Antibody variants against a bacterial N-acetyltransferase

Our target is a bacterial N-acetyltransferase, or possibly one domain of it: MDIKEGHHRFYIERDGKDIAEITYRPLEDDRLVVDHTYVSEELRGQGIAEQLVKRIIDFARAEKKKIIPQCPYVKIKMERNKDYHDVLAD

Our starting binder is an antibody Fv: VH: EVQLVQSGAEVKKPGSSVKVSCKASGGSFRMDGFSWVRQAPGQGLEWMGGIIPLFGTANYAQKFQGRVTITADESTSTAYMELSSLRSEDTAVYYCARELHGFGPGFASWGQGTLVTVSS VL: NFMLTQPHSVSESPGKTVTISCTRSSGDSFGNYLYWYQQRPGSAPTTVIYRGDERSSGVPDRFSGSIDSSSNSASLTISGLKTEDEADYYCQSLDSSLYIRVFGGGTKLTVL

Here is the predicted structure of the unmutated complex.
Amino acid sequence: MDIKEGHHRFYIERDGKDIAEITYRPLEDDRLVVDHTYVSEELRGQGIAEQLVKRIIDFARAEKKKIIPQCPYVKIKMERNKDYHDVLAD
Amino acid sequence: EVQLVQSGAEVKKPGSSVKVSCKASGGSFRMDGFSWVRQAPGQGLEWMGGIIPLFGTANYAQKFQGRVTITADESTSTAYMELSSLRSEDTAVYYCARELHGFGPGFASWGQGTLVTVSS
Amino acid sequence: NFMLTQPHSVSESPGKTVTISCTRSSGDSFGNYLYWYQQRPGSAPTTVIYRGDERSSGVPDRFSGSIDSSSNSASLTISGLKTEDEADYYCQSLDSSLYIRVFGGGTKLTVL
Repeated sequence: MDIKEGHHRFYIERDGKDIAEITYRPLEDDRLVVDHTYVSEELRGQGIAEQLVKRIIDFARAEKKKIIPQCPYVKIKMERNKDYHDVLAD
Repeated sequence: EVQLVQSGAEVKKPGSSVKVSCKASGGSFRMDGFSWVRQAPGQGLEWMGGIIPLFGTANYAQKFQGRVTITADESTSTAYMELSSLRSEDTAVYYCARELHGFGPGFASWGQGTLVTVSS
Repeated sequence: NFMLTQPHSVSESPGKTVTISCTRSSGDSFGNYLYWYQQRPGSAPTTVIYRGDERSSGVPDRFSGSIDSSSNSASLTISGLKTEDEADYYCQSLDSSLYIRVFGGGTKLTVL
């Protein structure tokens, strides 16, 4: 699935519809609040949410930002994966 | 798939407090969002606040800041809303509503409602 | 903070089509965080439309939703109206900066 960049989000589009996304809100400093994930019902169980998390991790690295995981899914994924700890905000 | 069962109706005097419970079944209680929405007689739906149990902190509508406390107990899969300093205009049906994680910030299911009557 | 504005009431005859609008007062567009709820008299709300245009399970396909970003509004359309559709309808969105939910004022649908 091709993940596109939008305004304060990364998303997957099919036939003109957004079928998955991860959204964030930048703070005044070097932090991003990652607040929601969405995956359409038909795509659940296919690792799409995990791909979106990796995409926003890569973005945070490129922008030298740290992530505050307000989304429960993102919080669990980042805490469990040591590779993501470099961009996890304290 | 998920069910929300609320505590029963209450009659309260002005100046007192009420605490309404919302027992959840199914889904991931810890990761889901639980909101409280009230509806005064003949009026619309009004969001009061919500909580995600994993984080343990609630967000509140500005109107209710300082009077409402929303909590969750993971051991019983129960969310609570406590409203203090009750006034007659707090007479309403209070609903809990559940956001499933991964579904965005919309409500997938609603409790049956709890009527709270504040009378002098 | 923004507000969601809905018509107070709409009415239409059985078999016809009705559209209920939901307009954001200020700020950025809805994005995809626009939801519709149906509330029949004496009952709790039920969810009919997710994310602007996705029907909830069990909702007839005569219910549809759309978002019009040019007018910063969303619509719930009910075709083939039935008397059982008589209810109050609410839109809801998210204010992501404050992390709060915002409801529209509600629309009473009368099926005459």

The site has two neighbouring parts. VH meets a helical patch around target P72, Y73, K75 and I76, while VL lies over strands carrying target D18, E21, T23, H36 and Y38. CDR-H3 reaches those strands too, pairing backbone to backbone with target V39.

Binder residues always carry VH or VL here, and numbering is sequential along each chain. Every structure and every effect on binding is computed, judged from a predicted interface rather than measured. Each trial starts from the best design so far, the incumbent, and is compared with it.

1. We begin with VL Y99->T in CDR-L3, where the tyrosine rests against target H36 and Q70. In silico, this swap should leave affinity about the same, so we keep the starting design. Threonine makes no steady contact, and VL Y33 loses its packing against target T23. The tyrosine's contacts apparently contribute little.

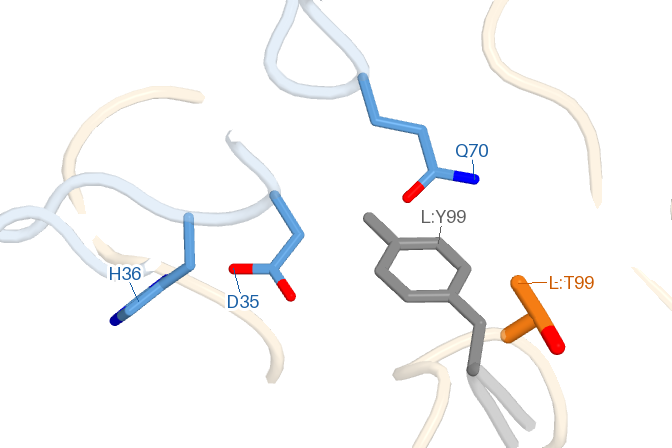
VL Y99->T beside target D35, H36 and Q70, with the old side chain gray, the new one orange and the target's residues blue. Dashes in these pictures mark polar contacts in a single prediction; the text counts only contacts that most of the models share.

2. Next comes VL R51->I in CDR-L2. The arginine lies against target E21 and Y38 and forms a salt bridge with E21. In this variant, the predicted bond with the target is weaker than in the incumbent, which stays. No reliable pose emerges, but a short, branched hydrocarbon probably makes a poor partner for that glutamate.

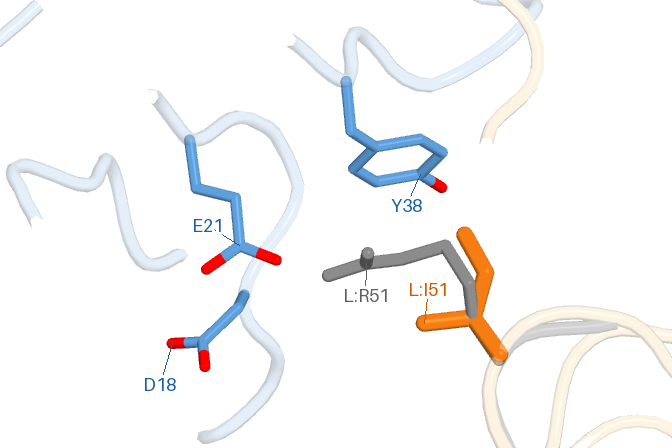
VL R51->I, overlaid on the earlier design's pose, with target D18, E21 and Y38.

3. Now we pair VL N32->D with VL R51->E. The asparagine, in CDR-L1, hydrogen bonds to target D18, and the arginine bridges to target E21. If the binder takes on both swaps, its engagement is predicted to be impaired, so neither is kept. The pose is uncertain. Placing acids opposite acids plausibly causes repulsion, though we cannot divide the blame between them.

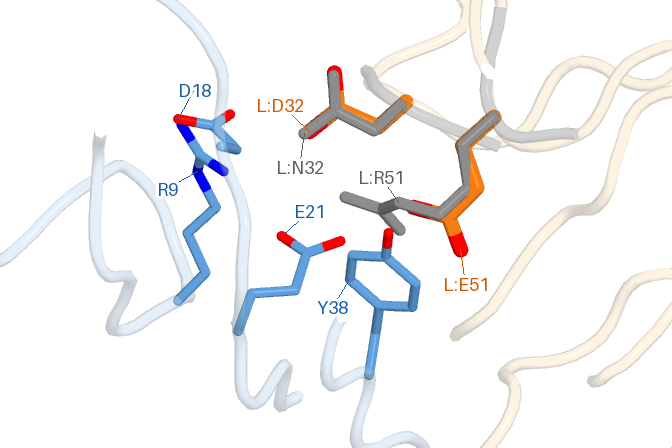
VL N32->D and VL R51->E, overlaid on the earlier pose, with target R9, D18, E21 and Y38.

4. Consider VH M31->L in CDR-H1, where methionine nestles against target P72, Y73 and I76. This swap tends to worsen modelled binding, and methionine stays. We have no dependable contacts to inspect. Both side chains are hydrophobic, so perhaps this patch prefers methionine's reach and flexibility to leucine's branched shape.

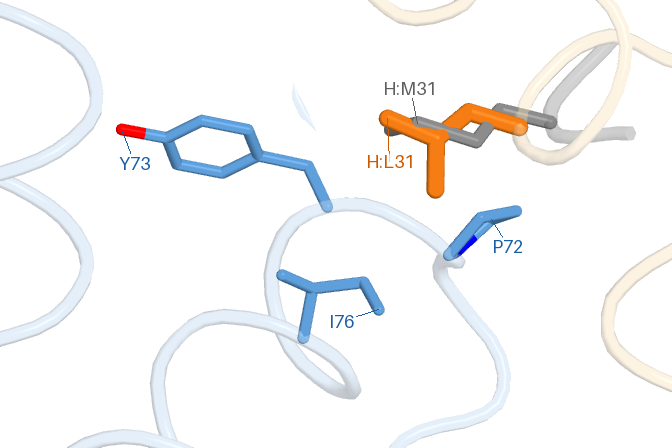
VH M31->L with target P72, Y73 and I76.

5. We return to the tyrosine touching target H36 and Q70, this time with VL Y99->R. In silico, the swap should raise affinity greatly, and it gives us a new incumbent. Arginine keeps the packing against Q70 and lets go of H36, which hardly explains so large a gain. Its positive charge may suit nearby target D35, something neither tyrosine nor threonine offers, but no salt bridge appears.

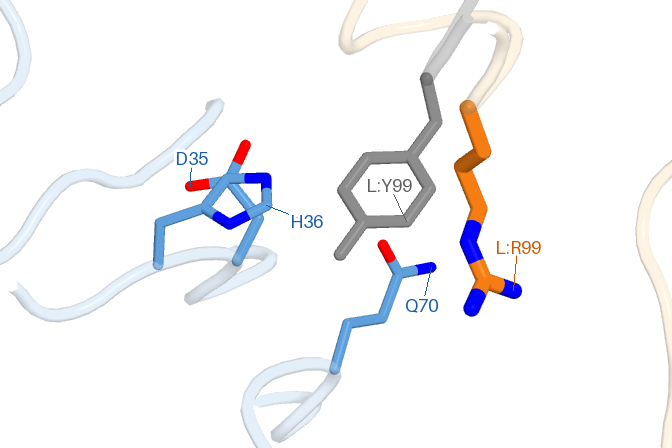
VL Y99->R with target D35, H36 and Q70.

6. This trial combines VH M31->G with VH G104->L. The methionine covers target P72, Y73 and I76, while the glycine, in CDR-H3, only grazes target T37. In the double variant, the computed bond is far weaker than in the incumbent, and we drop both swaps. With no trustworthy pose, we can suspect lost packing at the first position, crowding at the second, or both.

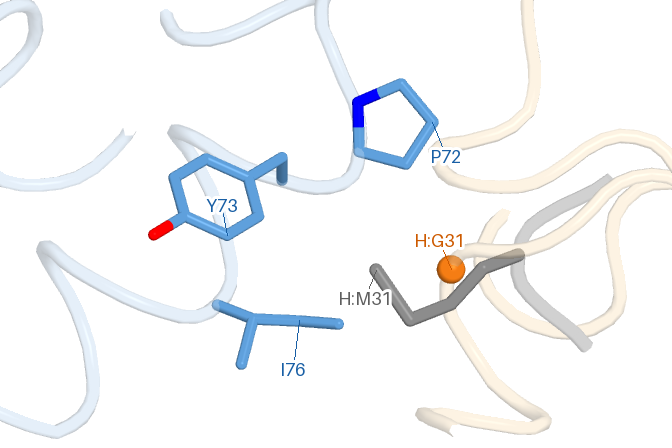
VH M31->G with target P72, Y73 and I76.

7. Over in CDR-H2, VH L54->K replaces a leucine that sits against target P72, K75 and I76. With this swap, engagement is expected to be severely impaired, so leucine stays. The variant cannot be placed with confidence. A likely problem is that it brings a charge onto a largely nonpolar patch, beside the target's own positive K75.

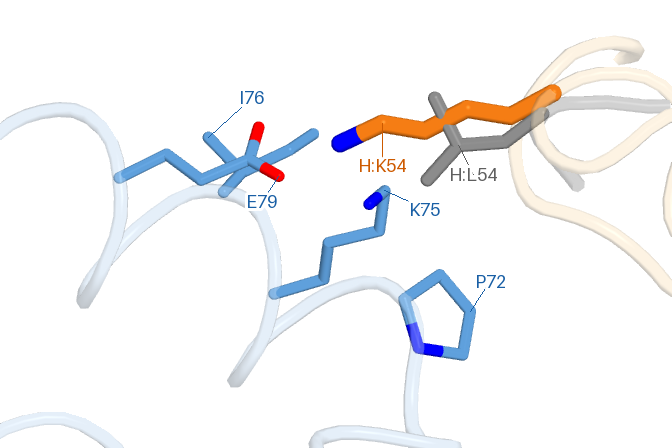
VH L54->K, overlaid on the earlier pose, with target P72, K75, I76 and E79.

8. Take VL R51->Y, again replacing the arginine that touches target Y38 and bridges to E21. This tends to improve predicted binding, and the variant becomes the incumbent. Tyrosine lies against target D18, E21 and Y38 and hydrogen bonds to E21. Elsewhere, VH G104 gains a backbone hydrogen bond with target T37, VL Y33 meets target E21, and VL Y50 meets target Y38. VL E54 loses its hydrogen bond to target Y38, and VL L94 leaves target H36. Broader packing with a polar link retained seems to outweigh the lost salt bridge.

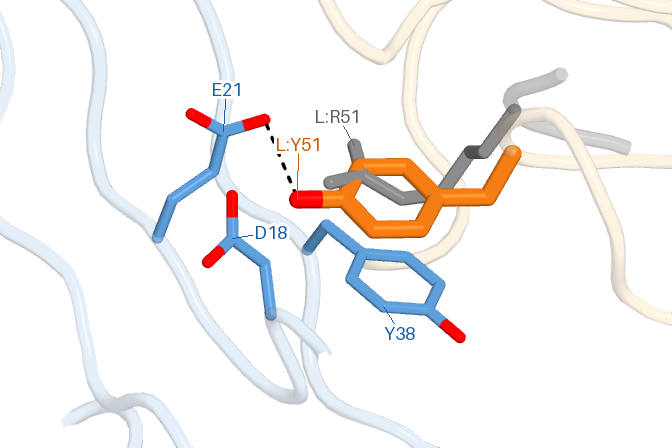
VL R51->Y with target D18, E21 and Y38.

9. VL Y51->M now replaces that tyrosine, with its contacts to target D18, E21 and Y38. In silico, this should lower affinity, so we keep tyrosine. Methionine touches only Y38. VL L94 regains target H36, but the binder loses the VH G104 bond to target T37, the VL Y33 contact with target E21, and a salt bridge from VL D53 to target K17. Hydrophobic contact alone seems unable to replace the ring and its hydroxyl.

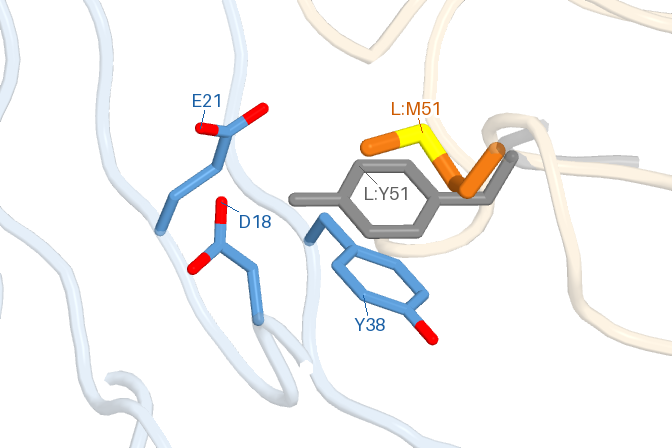
VL Y51->M with target D18, E21 and Y38.

10. Here VH L54->E comes with VH F103->L. The leucine contacts target P72, K75 and I76, and the phenylalanine, in CDR-H3, leans on target R44. In this variant, the modelled bond is much weaker than in the incumbent, which stands. No clear pose results. Charge of either sign may be unwelcome at VH 54, although removing the aromatic ring could also matter.

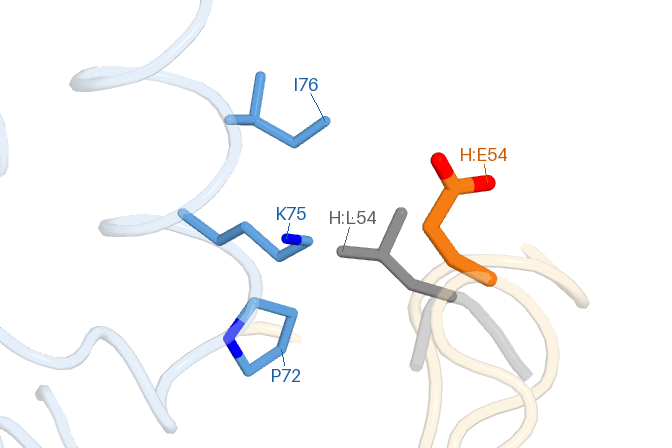
VH L54->E, overlaid on the earlier pose, with target P72, K75 and I76.

11. VL Y51->W changes the ring that lies against target D18, E21 and Y38. If the binder takes on tryptophan, its predicted engagement is sharply impaired, and tyrosine stays. We lack a reliable pose, but the larger ring may not fit, or may be unable to reproduce the hydroxyl's bond to E21.

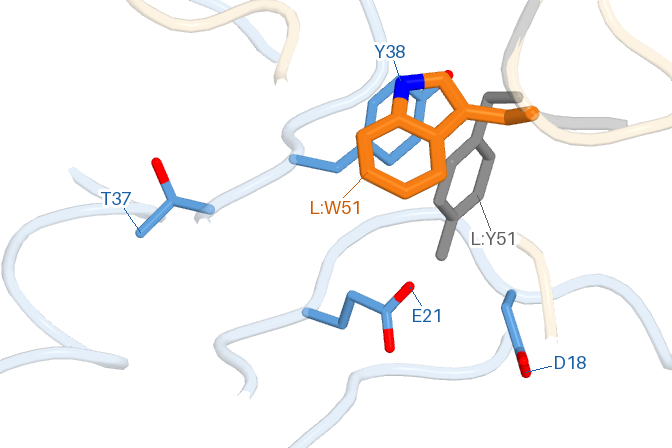
VL Y51->W, overlaid on the earlier pose, with target D18, E21, T37 and Y38.

12. Consider VL D28->N in CDR-L1, where aspartate just brushes target H7. The swap tends to make computed binding far worse, and we discard it. The pose is unresolved, and such a marginal contact does not explain the result. The negative charge might support the loop's shape or act at longer range.

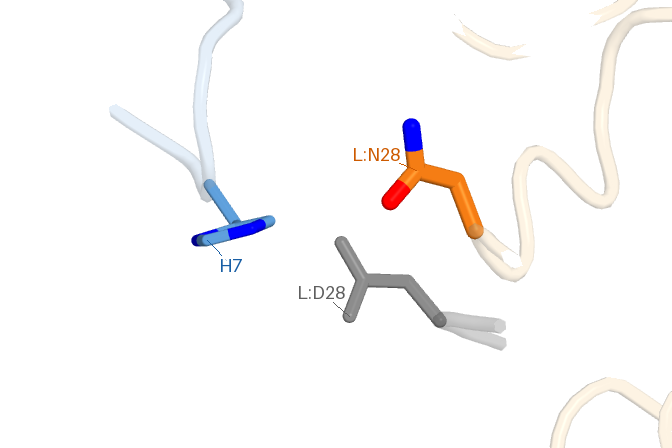
VL D28->N, overlaid on the earlier pose, with target H7.

13. Now VH G102->F comes with VL E54->V. The glycine, in CDR-H3, hydrogen bonds through its backbone to target V39 and R44, while the glutamate, in CDR-L2, forms a salt bridge with target K17. In silico, the pair should raise affinity, and both swaps join the incumbent. Phenylalanine keeps the backbone bonds and settles against target V39, R44, A49 and Y73. Valine gives up the salt bridge and only skims target Y38. The added packing plausibly helps, but neither swap is tested alone, so the gain belongs to the pair.

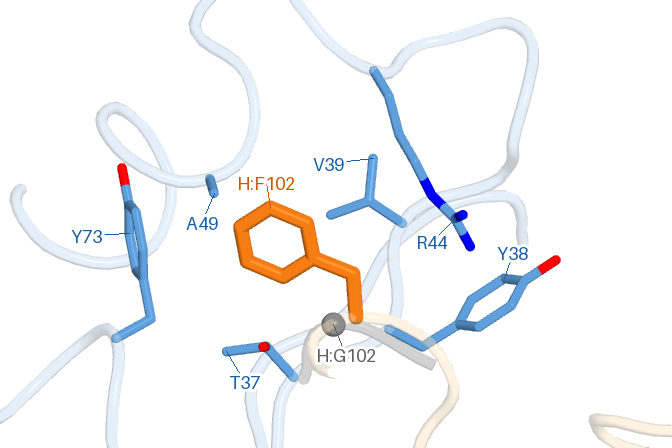
VH G102->F with target T37, Y38, V39, R44, A49 and Y73.

14. Further along CDR-H3, VH P105->R replaces a proline resting on target H36. In the arginine variant, the bond is predicted to be far weaker than in the incumbent, so proline stays. There is no convincing pose. Perhaps proline's rigid ring holds the loop in shape for pairing with the target's strand.

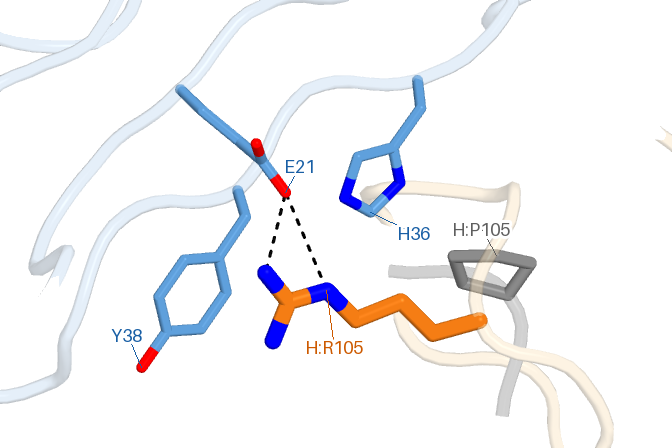
VH P105->R with target E21, H36 and Y38.

15. VH P105->T exchanges the same proline, against target H36, for a small polar residue. With threonine, engagement is expected to be greatly impaired, and the incumbent stands. Again the pose is uncertain. Since a small, neutral replacement also fares badly, the likelier cause is losing proline itself, whether its backbone constraint or its fit against the histidine.

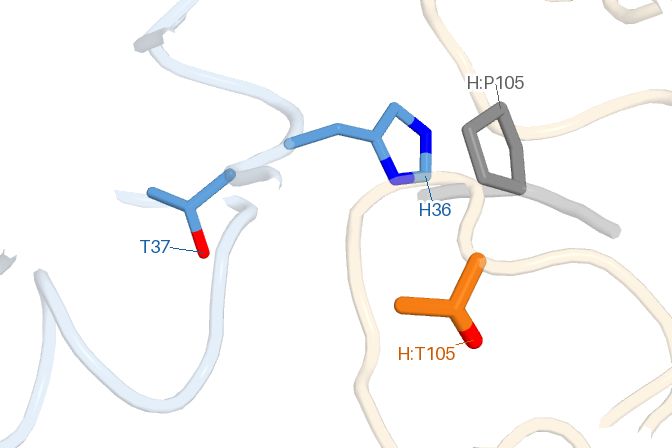
VH P105->T, overlaid on the earlier pose, with target H36 and T37.

The best design overall comes from trial 13 and carries VL Y99->R, VL R51->Y, VH G102->F and VL E54->V. Its interface is confidently modelled, and it is predicted to bind far better than the start. Here is its sequence: VH: EVQLVQSGAEVKKPGSSVKVSCKASGGSFRMDGFSWVRQAPGQGLEWMGGIIPLFGTANYAQKFQGRVTITADESTSTAYMELSSLRSEDTAVYYCARELHFFGPGFASWGQGTLVTVSS VL: NFMLTQPHSVSESPGKTVTISCTRSSGDSFGNYLYWYQQRPGSAPTTVIYYGDVRSSGVPDRFSGSIDSSSNSASLTISGLKTEDEADYYCQSLDSSLRIRVFGGGTKLTVL

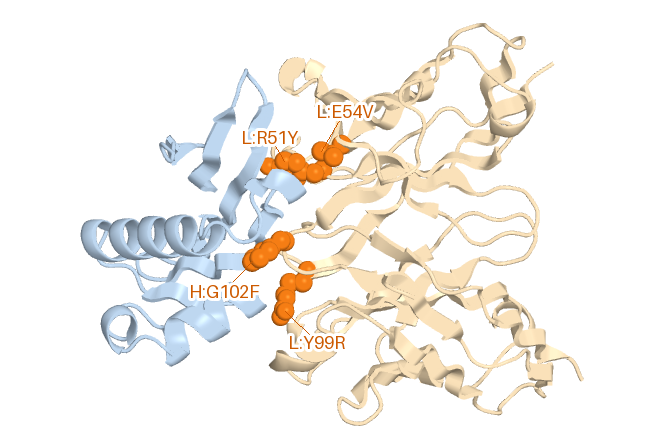
The whole final complex, with the target pale blue, the binder pale orange and the side chains that differ from the start as orange spheres.

So what does this target want from a binder? On the helical patch around target P72, the predictions favor hydrophobic side chains: VH M31 and VH L54, accompanied by VH I52 and VH F55. Along the strand, they favor a CDR-H3 whose backbone pairs with target V39 and T37 through VH F102 and VH G104, with VH P105 against target H36. The aromatic ring at VH 102 is supported only in company with VL V54.

In VL, they favor tyrosine at 51, combining packing with a hydrogen bond to target E21, and arginine at 99, which in the final model both touches and hydrogen bonds to target Q70. VL N32, VL Y33 and VL D53 add polar links to target D18, T23 and K17, respectively.

They argue against charge at VH 54, acids at VL 32 and VL 51 together, and aliphatic or oversized side chains at VL 51. They also favor leaving VH P105, VH M31 and VL D28 alone, because at those last two even a conservative swap costs predicted affinity.